Researcher: The site on this target, a DUF4125 family protein from a Candidatus Lokiarchaeota archaeon, mixes aromatic and aliphatic side chains with polar groups and exposed backbone. How does a 91-residue minibinder cover the greasy parts while satisfying the polar ones?

The target sequence: MNNSEKKDKLIDEIVNIELLMFQNVRTSEPSLCQERPNTFRLMREMGHVVLSSETLSSYLKDLKNAKCLNRNLLTEKYARMNNMIPPLKKSSILNDIMIIESIWMKELLLKYSFLQKKNSSYFEKYLSSELETYSDETLKLYLKDITEAKEYKRNLAEERYLYLFKKLGYSSLDDVDKKFSH

The starting binder: MKKLSKKEKKEIKKEAHDLFVKFLIALISKSGGVLDEKEMILWDKFQKLLKKVKSVKQVEKIADKLFKAFEKGASDEDIEKLLDELEKEFK

Folding the sequences together gives this model.
């Protein structure tokens, strides 16, 4: 099994656990759950694909540990997104991650006309809430991944969107921008 | 009922896919780059609706109604109601 196949299998295992956690967050509408799996998987894959196998392996361990402890990390994330509970952790590593990721998202939203949303605050709350559920080891590995990407002049927010739109049949974000801005 | 040619089916599929992506872009633009749970539901419902269309005219009708609602500042709940009504209309 080559490295790309190993990473794909790792992401599949991660997203399977996340989907089970996601389904346990819902409250009332069974028919809606039948429609979520494909979209939910794509949104989670999009976030995971830009990370190293080392970071993903550590996150999978976090998910398995949470499951053993009867924690639902997605419930915790959504509770944090809605300010329903106090912060799960305080971490300078989390803050350092958010600095880099916020700059990347702001750059991305300005680069493409089809993304003419200049306020990144929802994304920032979404990501910080998720990172609060990560172990310190996973946060360290995440910061290493994005610091290396920044050093090589990459924007991983852009790479997430490229992954999404390639799955939707486009070769580049420029192609998407040309087609959907007019 | 008239059978659809291979060319007509391909055109319908292309137009439906373009509308599907345009809807995603509208949701992303509203939410600042990430779909929340409600918006994932809306996108899944829209995909289900688009699988039922049998003509480009039906795709255009859906697009007209949907984006007029966006222009009027329709809420996510208003959009969901509209998608449910359109799904009942197409069998």

Modeller: All structures and binding effects here are computed predictions, not measurements. The binder uses its first two helices and the loop between them. Each variant is built on the current lead and compared with it, beginning with the starting design.

Researcher: What does K22I+S29M+K48M do?

Modeller: Computed binding goes down. On helix 1, I22 rests against target F180 as the lysine did. M29 gives up serine's hydrogen bond to the target's F114 backbone, instead touching L115 and bonding through its own backbone to K118. On helix 2, position 48 loses a marginal contact. No single edit can be blamed.

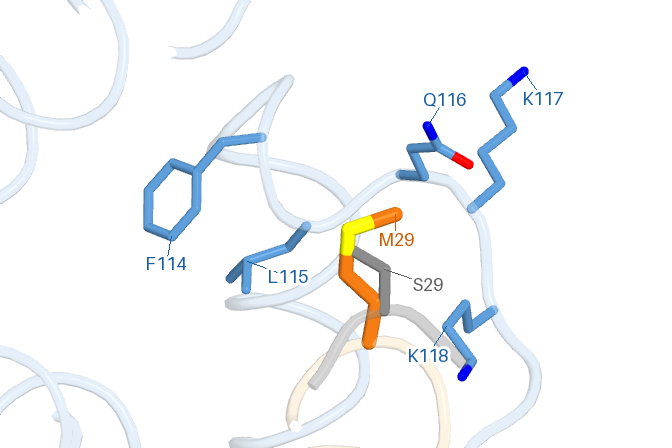
S29M beside target F114, L115 and K118, with the old side chain gray, the new one orange and target residues blue. Dashes in these pictures mark polar contacts in a single prediction; some don't hold up in repeat predictions, and the text doesn't count them.

Researcher: And I25R+K30L+K48Y?

Modeller: It underperforms in silico. Binder I25 lies against target F114, F165 and F180. Arginine bonds to the backbones of F114 and F180 but leaves F165, as does binder V21. L30 and Y48 hardly engage the target. A charge among aromatic rings may be costly, though this variant doesn't isolate it.

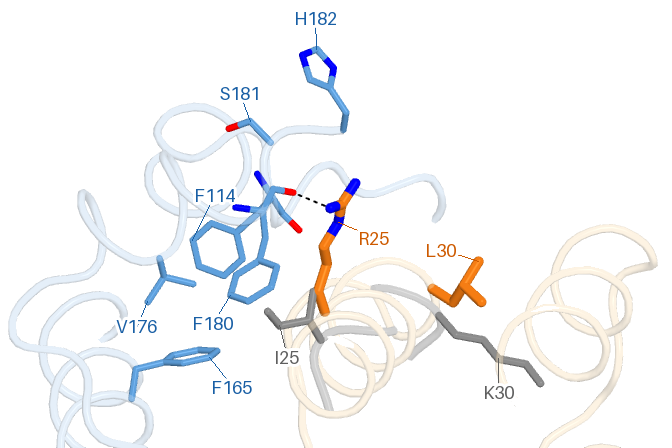
I25R and K30L, with target F114, F165 and F180.

Researcher: What about V34N, in the loop?

Modeller: It is predicted to be neutral. Valine touches target Y122, F123 and Y126, while asparagine keeps only Y126, suggesting that full coverage of these rings is dispensable.

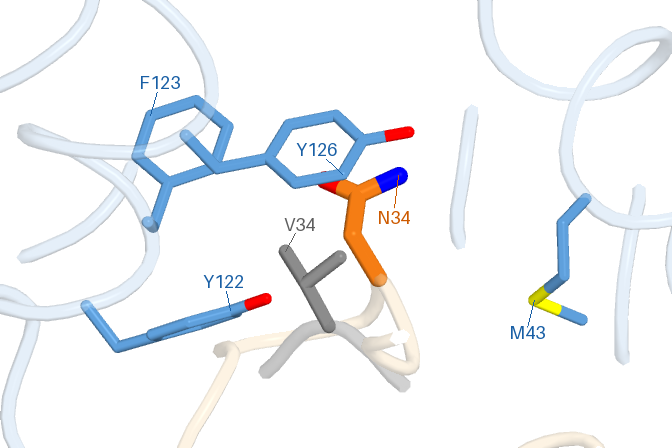
V34N with target Y122, F123 and Y126.

Researcher: How does E37Y fare, on helix 2?

Modeller: Computed binding stays about level. Tyrosine keeps glutamate's contact with target F22 and adds V25 and Y78, without evident benefit.

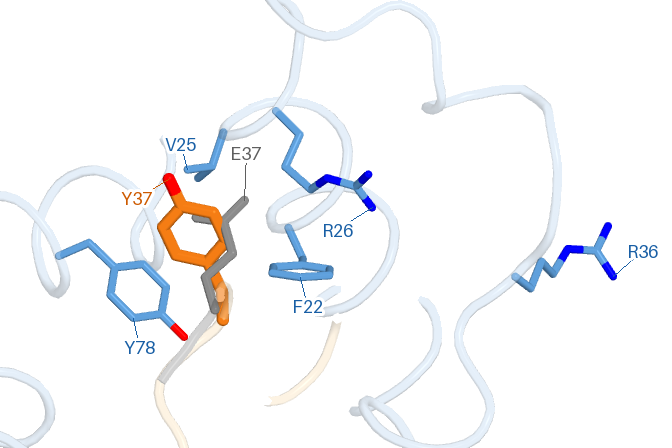
E37Y with target F22, V25 and Y78.

Researcher: And E37W?

Modeller: The modelled interaction is essentially unchanged. Tryptophan reaches target V25 as well as F22, but again the extra surface earns little.

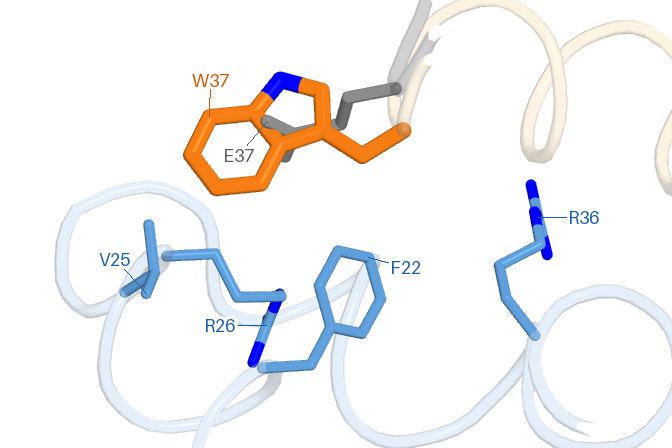
E37W with target F22 and V25.

Researcher: What happens with V21A+I25L+K48L?

Modeller: Computed binding goes down sharply. On helix 1, V21 sits among target F165, L168, Y170 and F180, and alanine reaches only the latter two. L25 keeps isoleucine's partners and adds target V176, while L48 remains peripheral. Binder W43 also loses target L168. An underfilled pocket at 21 is plausible, but the edits aren't separated.

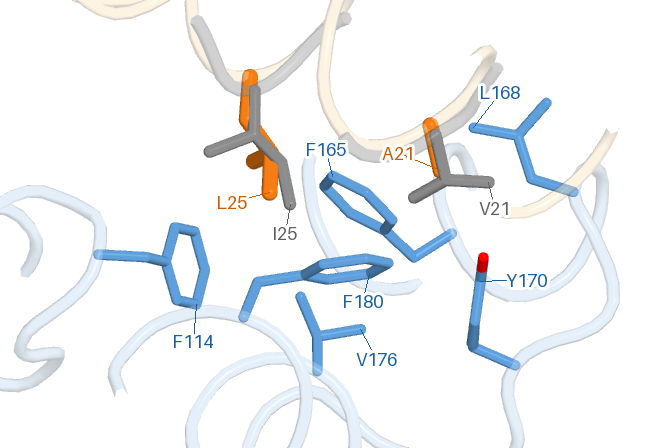
V21A and I25L among target F114, F165, L168, Y170 and F180.

Researcher: What about E37Q?

Modeller: It performs much like the current lead in silico. Glutamine still leans on target F22, so the charge at 37 seems optional here.

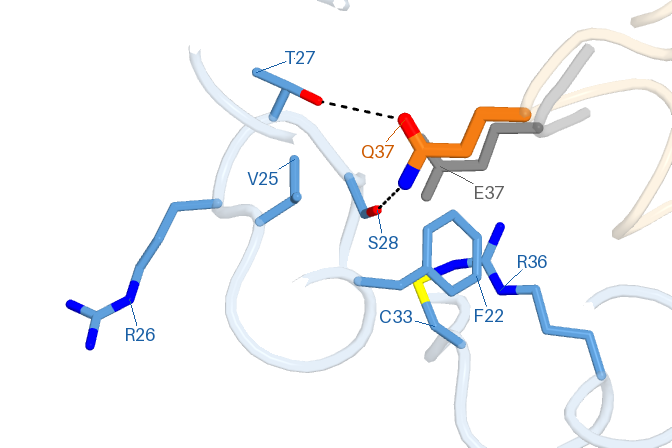
E37Q with target F22, V25 and R26.

Researcher: And V21W?

Modeller: It is predicted to be strongly deleterious. The binder can no longer be placed reliably, so there are no new contacts to describe. Tryptophan is probably too large for the hydrophobic pocket valine occupies.

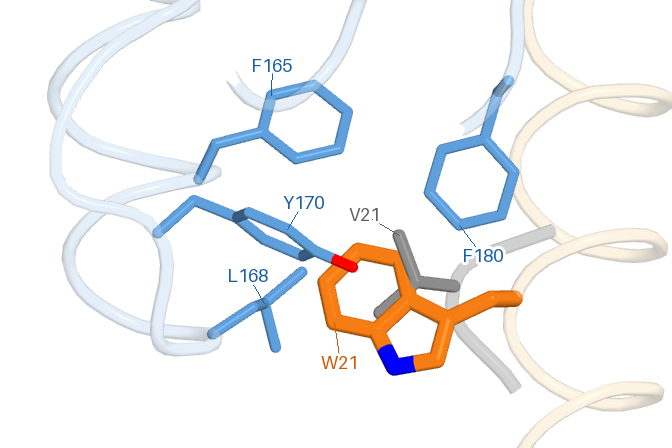
V21W with target F165, L168, Y170 and F180.

Researcher: What does D18K do, on helix 1?

Modeller: Computed binding hardly moves. The salt bridge to target K179 disappears, and lysine only grazes F180. Binder K14 also stops crowding K179 with a like charge, which may offset the loss.

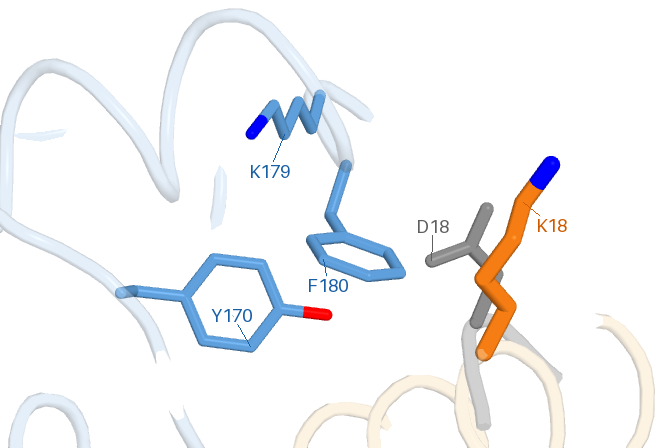
D18K with target K179 and F180.

Researcher: And K22R?

Modeller: The edit is predicted to be neutral. Arginine lies against target F180 just as lysine does. A salt bridge appears between binder E37 and target R26, with no net gain.

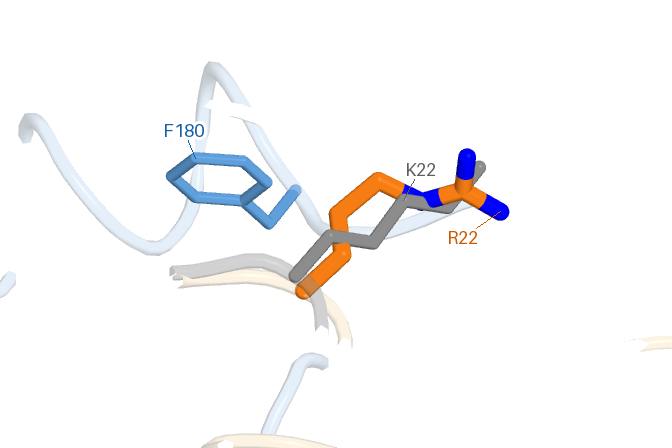
K22R beside target F180.

Researcher: How does I28W+S29W+D36M compare?

Modeller: The modelled interaction gets weaker. W28 keeps isoleucine's partner, target Y161, now hydrogen bonding to it, and adds M43 and M46. W29 trades the bond to the target's F114 backbone for M105, L109, L115 and K117. In the loop, position 36 moves from brushing target Y122 to touching M81. However, the binder shifts, and its L24, V34 and M40 lose contacts. The combined bulk may disturb the fit.

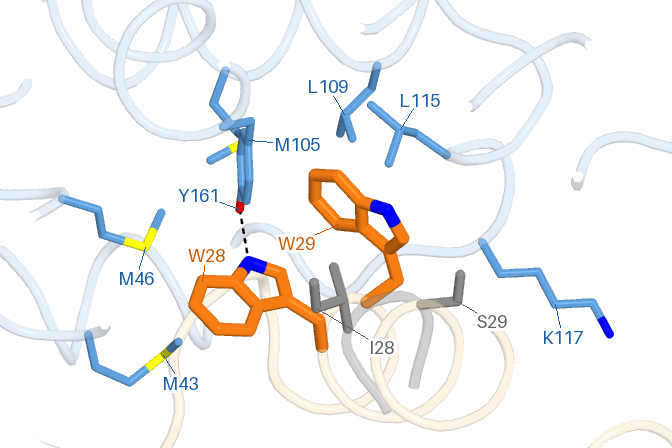
I28W and S29W with target M43, M46, M105, L109, L115 and Y161.

Researcher: What about V21F?

Modeller: It is predicted to impair binding. Phenylalanine keeps valine's partners, but binder H17 loses its hydrogen bond and packing with target L168, and binder L24 leaves target L164. Despite gains elsewhere, the ring seems to displace its neighbours.

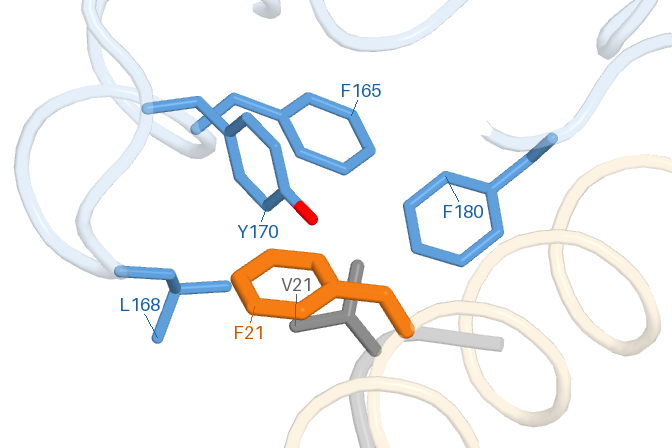
V21F among target F165, L168, Y170 and F180.

Researcher: And S29R?

Modeller: Computed binding goes up, and this becomes the current lead. Serine's bond to the target's F114 backbone gives way to packing on F114 and L115, plus a bond from the binder backbone to target K117. Binder D36 also engages target Y122 and Y126. Arginine's long stem probably covers this hydrophobic loop while its charged tip stays solvated.

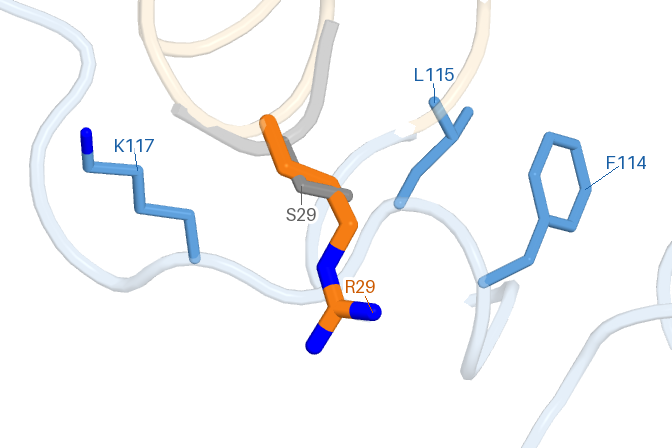
S29R with target F114, L115 and K117.

Researcher: What does K30P do?

Modeller: It underperforms the current lead in silico. Binder K30's backbone bond to target K117 is lost, and the binder repositions, with its L24, I28 and D36 losing contacts to target L164, Y161 and Y122. Proline, rigid and lacking an amide hydrogen, probably distorts the end of helix 1.

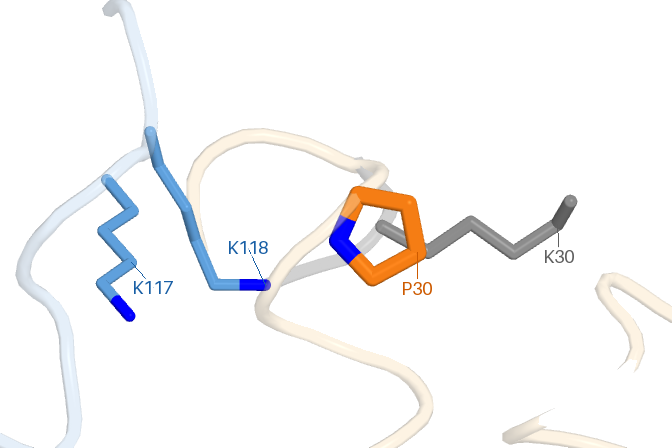
K30P near target K117 and K118.

Researcher: How does V21F behave with R29 present?

Modeller: The modelled interaction again gets weaker. The ring adds target L168 to valine's contacts in this lead, but binder H17 loses its hydrogen bond there, and binder L24 and I25 leave target L164 and F165. Crowding remains the likely cause.

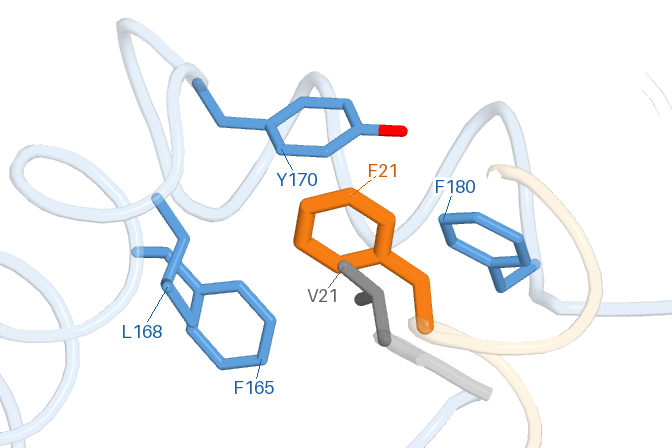
V21F with target F165, L168, Y170 and F180.

Researcher: And M40N, on helix 2?

Modeller: It is predicted to improve binding, so it joins S29R in the current lead. Asparagine keeps methionine's contacts with target F40 and M43, while also touching T39 and hydrogen bonding to its backbone. Satisfying that polar group probably outweighs the lost contact between binder L35 and target M43.

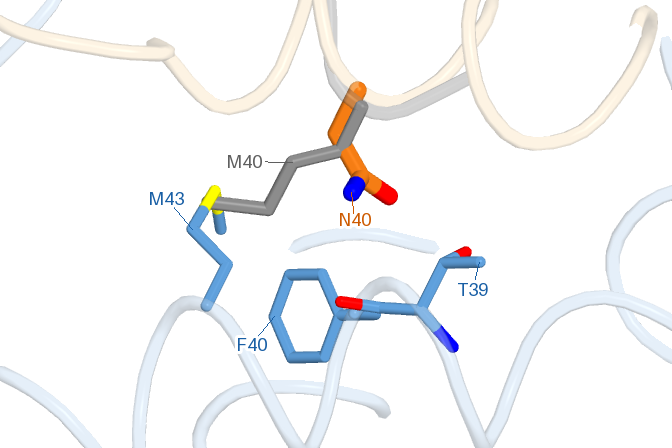
M40N with target T39, F40 and M43.

Researcher: What about V34N+D36G+F46A?

Modeller: It outperforms the current lead in silico, and all three edits are kept. N34 retains target Y122, F123 and Y126. G36 gives up aspartate's hydrogen bond to Y122 and only skims the target, and position 46 on helix 2 has no stable contact either way. Binder L35 gains target M46, and binder E37 escapes a like charge at target E130. Glycine may let the loop settle, but credit can't be assigned, and V34N alone was predicted to be neutral in the starting design.

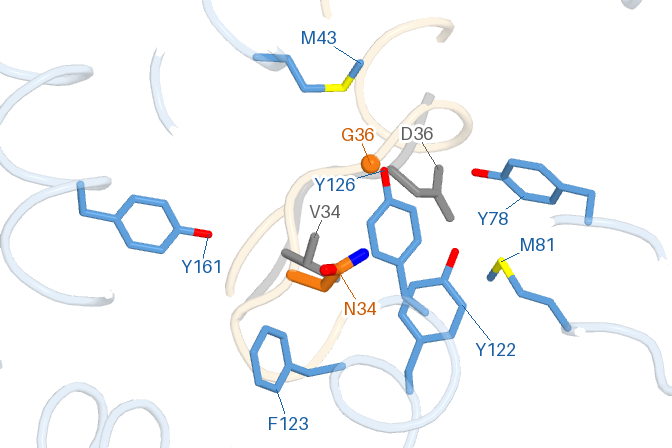
V34N and D36G with target M43, Y122, F123 and Y126.

Researcher: Which design is best overall?

Modeller: That one, carrying S29R+V34N+D36G+M40N+F46A. Its computed binding is far stronger than the starting design's, and its interface is confidently predicted.

Its sequence: MKKLSKKEKKEIKKEAHDLFVKFLIALIRKSGGNLGEKENILWDKAQKLLKKVKSVKQVEKIADKLFKAFEKGASDEDIEKLLDELEKEFK

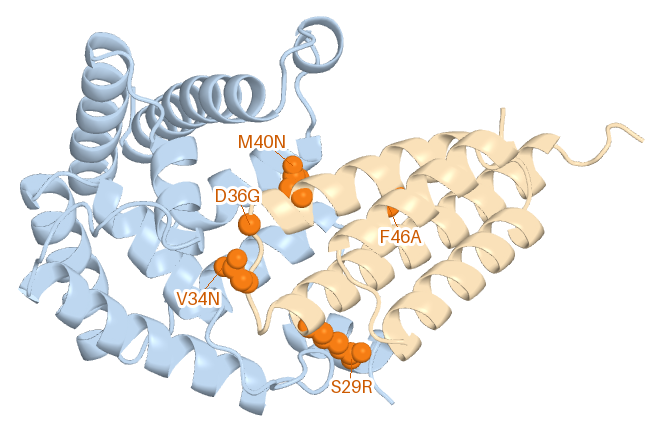
The final complex, with the target pale blue, the binder pale orange and side chains that differ from the start as orange spheres.

Researcher: So what does this target want from a binder?

Modeller: The predictions favor a snug hydrophobic face on helix 1. Binder V21 and I25 meet the cluster around target F165 and F180, flanked by L24 and I28 on target L164 and Y161. Valine suits position 21, where aromatic rings are predicted to impair binding and alanine appears only in a much weaker combination.

Around that core, they favor polar side chains that also pack: arginine at 29 against target F114 and L115, and asparagine at 40 bonding to target T39. Binder H17 and W43 hold target L168, and the loop does well with N34 and G36 when A46 accompanies them.

Binder positions 18, 22 and 37 tolerate the single edits tried, although E37 ends up forming salt bridges with target R44 and K77, so its earlier tolerance may not carry over. The predictions argue against proline at 30 and, less certainly, against a charge at 25 or paired tryptophans at 28 and 29.